Residue replacements in a nanobody against a bacterial glycoside hydrolase

Target, a bacterial glycoside hydrolase or one domain of it: MATANTGKKRVIFFLKANPGDEVCVAGTFNNWDATACRLEDSDDTGNFKRSMFLPQGRHEYKFVVNGVWCMDTGCAEWTSNGMGTLNSVLNV

Starting nanobody: EVQLVESGGGLVQAGGSLRLFCAASGFTFSRYDMAWLRQAPGKRREWVALISYFGGTLYADSVKDRFTISRDNAKNTVSLQMNSLKPEDTAIYFCARLDGPDGYLWGQGTQVTVSS

Predicted starting complex, target first:
Amino acid sequence: MATANTGKKRVIFFLKANPGDEVCVAGTFNNWDATACRLEDSDDTGNFKRSMFLPQGRHEYKFVVNGVWCMDTGCAEWTSNGMGTLNSVLNV
Amino acid sequence: EVQLVESGGGLVQAGGSLRLFCAASGFTFSRYDMAWLRQAPGKRREWVALISYFGGTLYADSVKDRFTISRDNAKNTVSLQMNSLKPEDTAIYFCARLDGPDGYLWGQGTQVTVSS
Repeated sequence: MATANTGKKRVIFFLKANPGDEVCVAGTFNNWDATACRLEDSDDTGNFKRSMFLPQGRHEYKFVVNGVWCMDTGCAEWTSNGMGTLNSVLNV
Repeated sequence: EVQLVESGGGLVQAGGSLRLFCAASGFTFSRYDMAWLRQAPGKRREWVALISYFGGTLYADSVKDRFTISRDNAKNTVSLQMNSLKPEDTAIYFCARLDGPDGYLWGQGTQVTVSS
């Protein structure tokens, strides 16, 4: 895609989970929709990935695994979300 | 009914160690992130440590390298090993389950008092 970088940058979300899990990512970029952005484990090894184009700036997110919210503990940056939990932070 | 029951608190001298335990029941423990938070007198509850459902961990800067969170999915327990304790670690410690995008379910807490 010659125009894939139209003011956005490619990022890769990664989560090590179990083969057969349903893994999604939700955050500021998709209005915290728990189902919209699925990660794929193409070789059934539990290595879930998704490539996305996101606007430049700061994004907050969590993973949703089989409908249960969890942190990206592989991400070095996190913040309190003001509601008593933590969000992972991605700067694009 | 979902229950989180903390134990292992007590009085300890500065520099000492304690191990806290949390027994979980009423839910599929292995699928949830778990955390420890604490509340000192007159202060708001603050996050201490988190362990993901797959074993990854995060720590508050104030306890990093002194505290270790761990879980045992076979026994439905979360533990917090607290070493090199300081008087500022004095608080009620709460076991918590991450519950949705922006909340925790809490246990009743266990008191830790660190004397100088």

The site on the target combined strand residues, including Leu15, Lys62, Val65, Val68, Trp69, Cys70, Trp78 and Leu86, with loops carrying Met71, Thr73 and the stretch from Asn81 to Thr85. Numbering is sequential along each chain and follows no antibody scheme. All structures and binding effects described here were computed, not measured.

The first step changed binder Gly100 to Phe and Pro101 to Val in CDR3. The glycine had grazed target Trp69, while the proline rested on that ring and made backbone hydrogen bonds to target Lys62 and Thr85. Predicted binding was reduced, so the starting design stayed the current lead. No reliable pose emerged; losing both glycine and proline may have reshaped the loop.

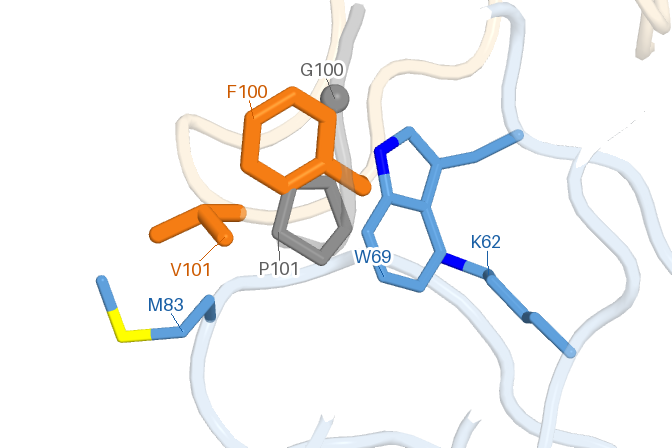
Gly100 to Phe and Pro101 to Val near target Lys62, Trp69 and Met83, with old side chains gray, new ones orange and target residues blue. These views use one predicted model apiece and draw its polar contacts as dashes; the discussion ignores those that don't recur across predictions.

Next came Phe54 to Trp and Leu58 to Lys in the binder's CDR2. The phenylalanine had touched target Leu15, and the leucine target Thr73 and Trp78. The pair left predicted binding about the same and was not kept. The tryptophan only brushed target Lys16, while the lysine lay along target Met71 and Thr73 and hydrogen-bonded to the backbone of Thr73 and Cys75. Gains and losses may have cancelled.

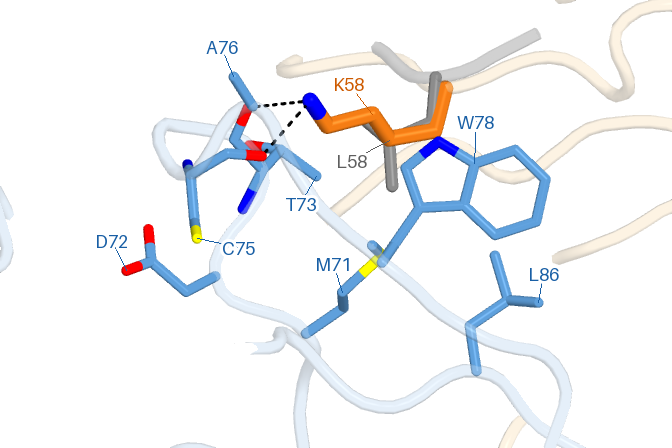
Leu58 to Lys beside target Met71, Thr73, Cys75 and Trp78.

Binder Tyr59 to His altered a residue that scarcely reached target Trp78. Predicted binding was essentially unchanged, and the tyrosine stayed. Although binder Leu98 picked up target Trp69, the histidine remained just as peripheral, which probably explains the indifference.

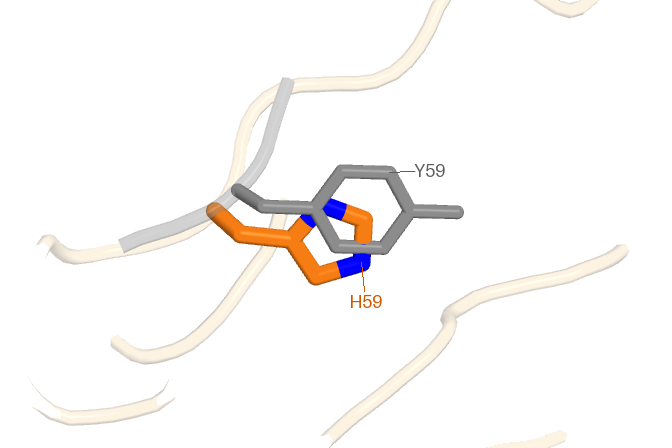
Tyr59 to His, with no target residue near enough to draw.

Binder Leu50, which sat against target Met71, was then changed to Ile. This made little difference to predicted binding and was set aside. The isoleucine leaned on target Leu86 instead, apparently trading one hydrophobic contact for another.

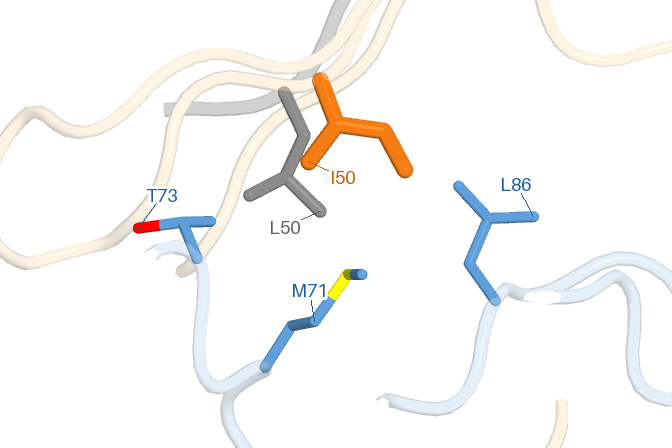
Leu50 to Ile among target Met71, Thr73 and Leu86.

The following step combined binder Pro101 to Arg with Tyr104 to Ser. The proline had engaged target Lys62, Trp69 and Thr85, and the tyrosine had covered target Gly84 and Thr85. Predicted binding improved, and this became the current lead. The arginine lay against target Trp32 and Trp69, with a backbone hydrogen bond to target Asn81, and the serine bonded to the backbone of target Gly84 through both its backbone and its hydroxyl. Binder Gly100 and Gly103 gained bonds to target Lys62 and Thr85, respectively. Arginine suits aromatic faces and serine can approach a backbone closely, so either replacement could have contributed.

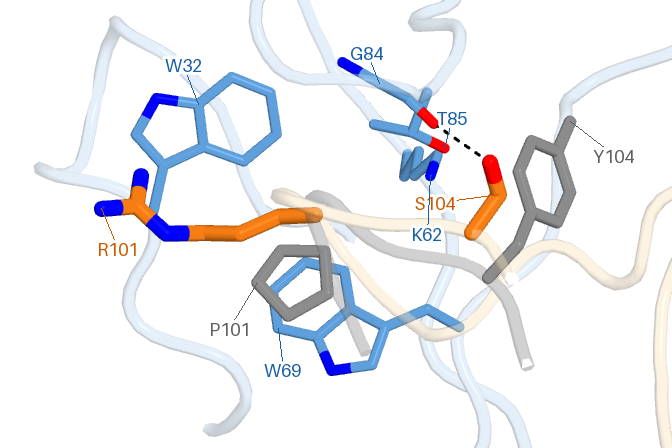
Pro101 to Arg and Tyr104 to Ser with target Trp32, Lys62, Trp69, Gly84 and Thr85.

Binder Ser104 to Ile replaced the residue now bonded to target Gly84. The result was reduced predicted binding, and the serine was retained. Isoleucine hardly met Gly84, and the loop's bonds to target Asn81 and Thr85 also disappeared. A branched, nonpolar side chain probably fitted poorly against this exposed backbone.

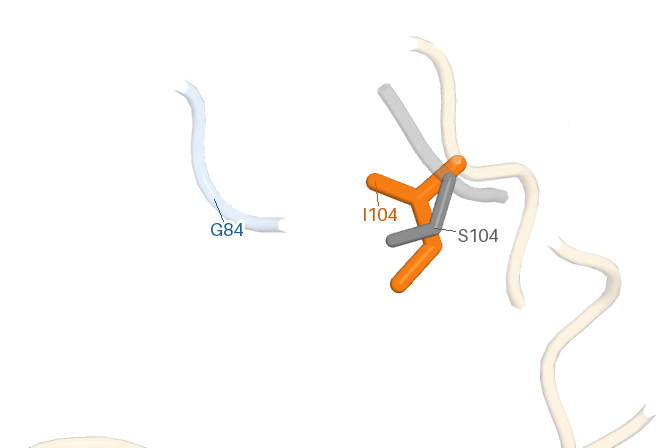
Ser104 to Ile next to target Gly84.

Binder Asp102, in faint contact with target Asn81, Met83 and Thr85, was changed to Ser. Predicted binding held steady, as did the current lead. The serine settled against Met83 while binder Gly103 lost its bond to Thr85, and the even result suggested that the negative charge was dispensable.

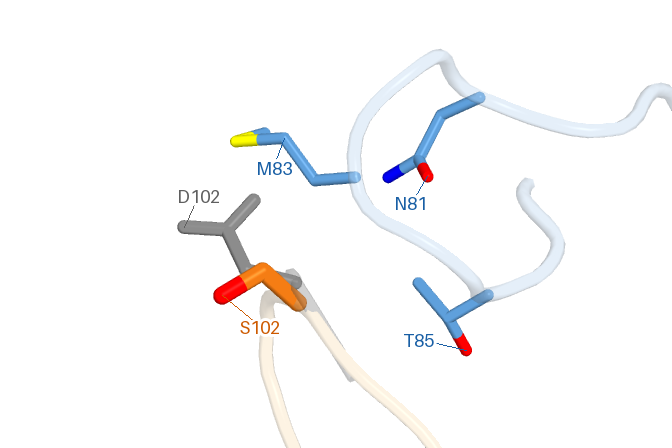
Asp102 to Ser near target Asn81, Met83 and Thr85.

Binder Gly56 to Leu was then paired with Asp102 to Asn. The glycine had skimmed target Thr73, and the aspartate target Asn81, Met83 and Thr85. Predicted binding was sharply reduced, and both replacements were dropped. Without a dependable pose, contacts could not explain the loss, though CDR2 may have needed glycine's flexibility.

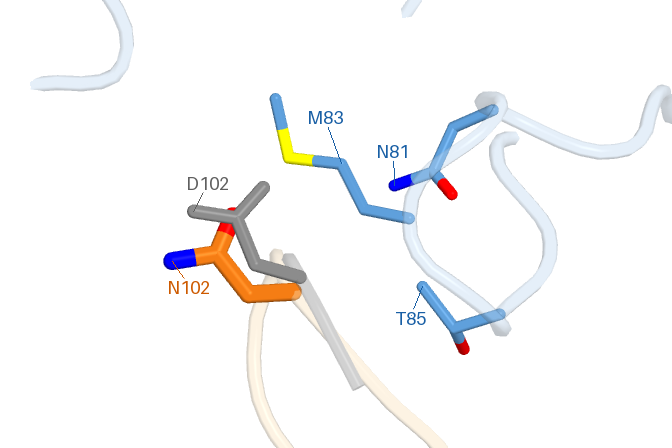
Asp102 to Asn near target Asn81, Met83 and Thr85.

Binder Tyr53 to Met replaced a ring resting on target Val65 and Cys70. Predicted binding improved greatly, making this the current lead. Methionine kept both contacts and added target Val68, while neighbouring binder Phe54 gained target Leu15 and Cys70. A flexible, nonpolar chain seems to have followed this hydrophobic patch more closely and left room for its neighbour.

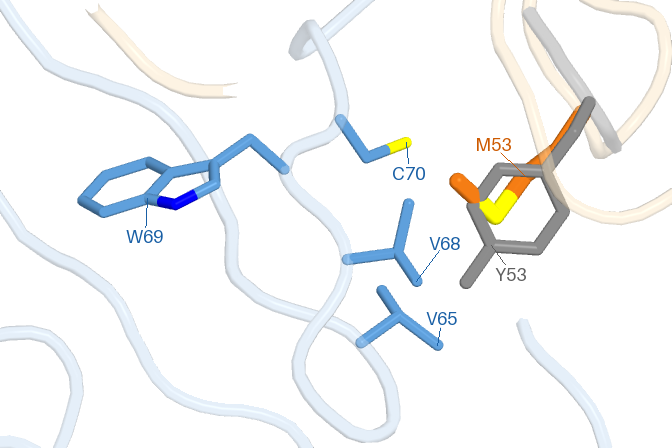
Tyr53 to Met with target Val65, Val68, Trp69 and Cys70.

The next step took binder Leu50 to Ala and Ser104 to Ala, at positions touching target Met71 and Gly84, respectively. A large reduction in predicted binding followed, and neither was kept. Ala50 still reached Met71 and Ala104 preserved the backbone bond, but the hydroxyl bond was gone, along with CDR3's bonds to target Lys62 and Asn81. Lost hydrophobic bulk, lost hydrogen bonding or both could have been responsible.

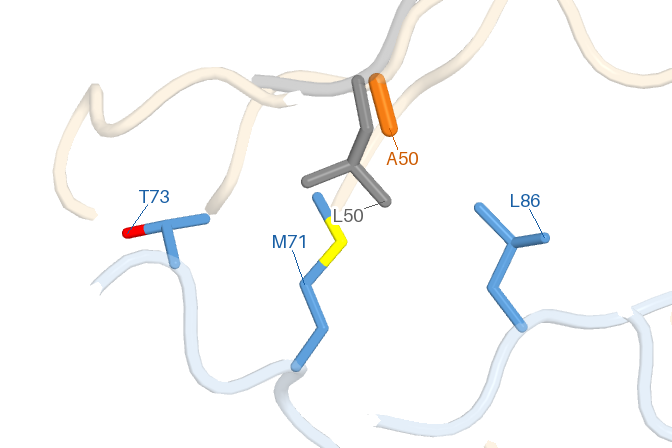
Leu50 to Ala among target Met71, Thr73 and Leu86.

Binder Leu98, by now resting on target Leu86, was changed to Glu. Predicted binding was about unchanged, so the leucine remained. The glutamate only skirted target Gly84, Thr85 and Leu86, and binder Ser104 lost its backbone-to-backbone bond with Gly84. Neither that bond nor the leucine's packing appeared essential.

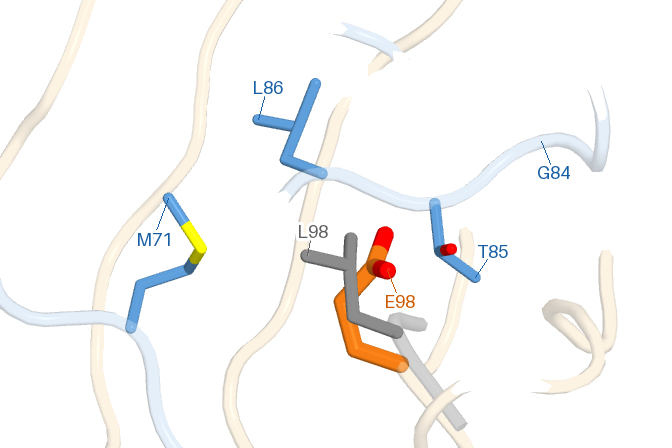
Leu98 to Glu beside target Met71, Gly84, Thr85 and Leu86.

Binder Ser104 to His again altered the hydrogen-bonding partner of target Gly84. Predicted binding stayed level, and the current lead stood. Histidine pressed against Gly84 and bonded to its backbone. Set beside the isoleucine result, this suggested that a side-chain hydrogen bond mattered more here than small size.

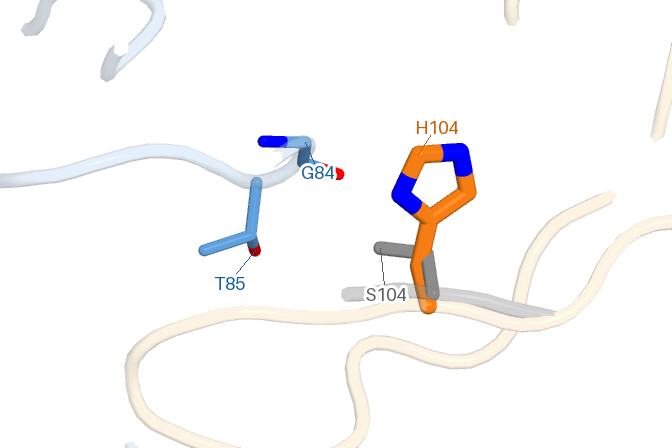
Ser104 to His next to target Gly84 and Thr85.

Binder Phe54 to Tyr came together with Leu58 to Ile. The phenylalanine had nestled among target Leu15, Ala17, Val65 and Cys70, and the leucine against target Thr73 and Trp78. The pair strongly reduced predicted binding and was discarded. Isoleucine kept the same partners, whereas tyrosine bonded to target Asp21 but left Leu15 and Cys70, and binder Met53 lost target Val65 and Val68. The hydroxyl may have drawn CDR2 off the hydrophobic patch, although its effect was not isolated.

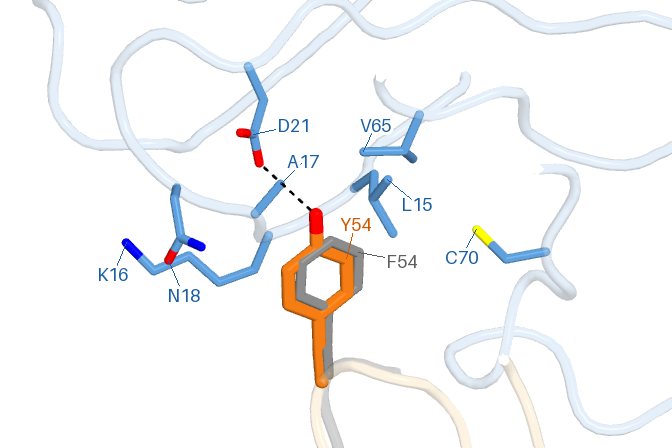
Phe54 to Tyr among target Leu15, Ala17, Asp21, Val65 and Cys70.

Binder Ser52 to Lys and Leu58 to Tyr followed. The serine had lightly touched target Cys70 and Thr73, and the leucine had lain on target Thr73 and Trp78. Predicted binding was much reduced, leaving the current lead in place. The variant could not be positioned with confidence, so crowding by the larger side chains is only a guess.

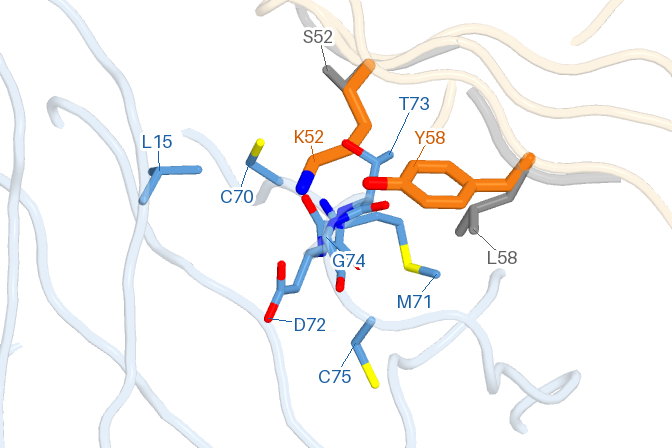
Ser52 to Lys and Leu58 to Tyr, overlaid on the earlier design's pose, near target Cys70, Met71 and Thr73.

Binder Gly56, at the edge of target Thr73, was next changed to Pro. This reduced predicted binding and was not carried forward. Proline made fuller contact with Thr73, but binder Met53 lost target Val65 and Val68, and binder Phe54 lost target Cys70. Its rigid backbone probably distorted the turn that positioned them.

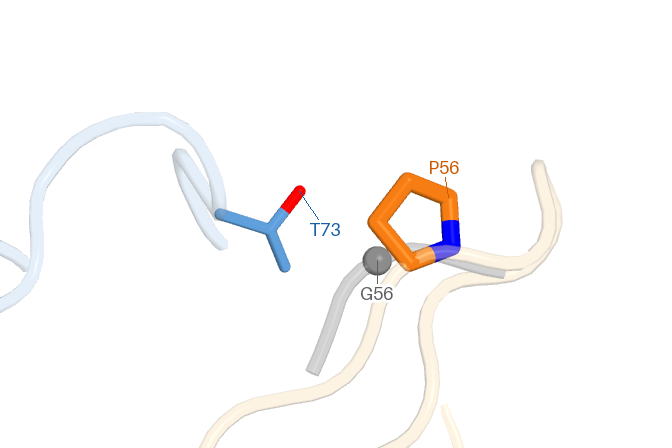
Gly56 to Pro beside target Thr73.

Binder Tyr32 to Trp enlarged a CDR1 ring lying on target Val68. Predicted binding was improved, and the variant became the current lead. Tryptophan kept that contact, while binder Leu50 gained target Leu86 and the backbone of binder Asp99 bonded to target Lys62 and Thr85. The broader ring may have covered the valine better and subtly reseated the nanobody.

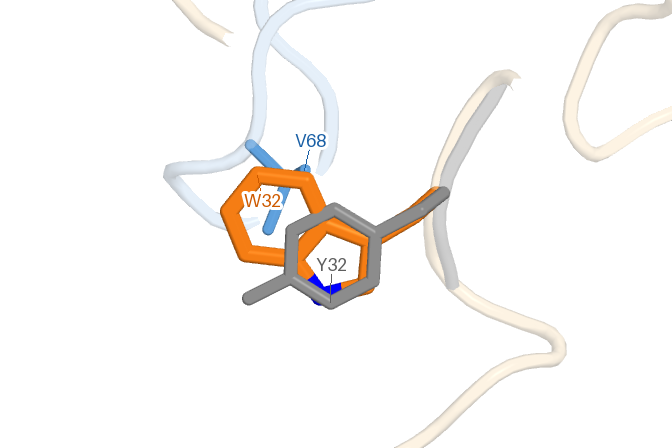
Binder Tyr32 to Trp against target Val68.

That design was the best overall, carrying Tyr32 to Trp, Tyr53 to Met, Pro101 to Arg and Tyr104 to Ser. Its predicted binding was greatly improved over the start, and its interface was modelled with confidence.

Final nanobody: EVQLVESGGGLVQAGGSLRLFCAASGFTFSRWDMAWLRQAPGKRREWVALISMFGGTLYADSVKDRFTISRDNAKNTVSLQMNSLKPEDTAIYFCARLDGRDGSLWGQGTQVTVSS

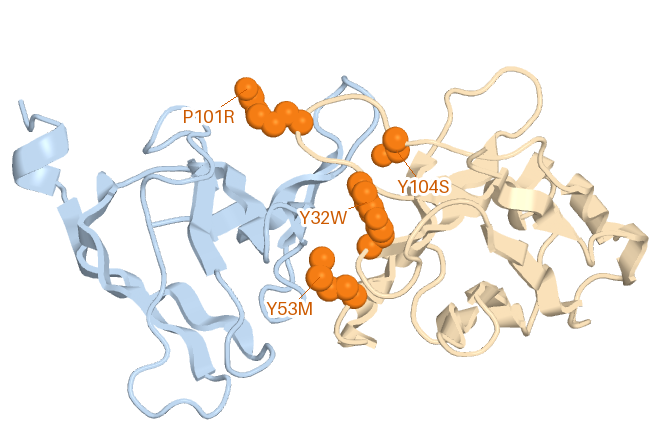
The final complex, with the target pale blue, the binder pale orange and side chains that differ from the start as orange spheres.

Against this target, the predictions favored nonpolar cover of the patch formed by Leu15, Ala17, Val65, Val68 and Cys70, supplied by binder Trp32, a flexible Met53 and Phe54, with Gly56 in the turn. Binder Trp47, Leu50 and Leu58 covered target Met71, Trp78 and Leu86, and binder Asp33 bonded to the Met71 backbone, though positions 33 and 47 were never varied. In CDR3, the predictions favored Arg101 against the target's tryptophans, together with a side chain at 104 that hydrogen-bonded to target Gly84. Binder positions 59, 98 and 102 tolerated the single replacements tried. The predictions disfavored proline at 56, isoleucine at 104, and the paired replacements that shrank 50 and 104, enlarged 52 and 58, put Phe and Val at 100 and 101, combined Leu56 with Asn102, or traded CDR2's packing on the patch for a polar contact.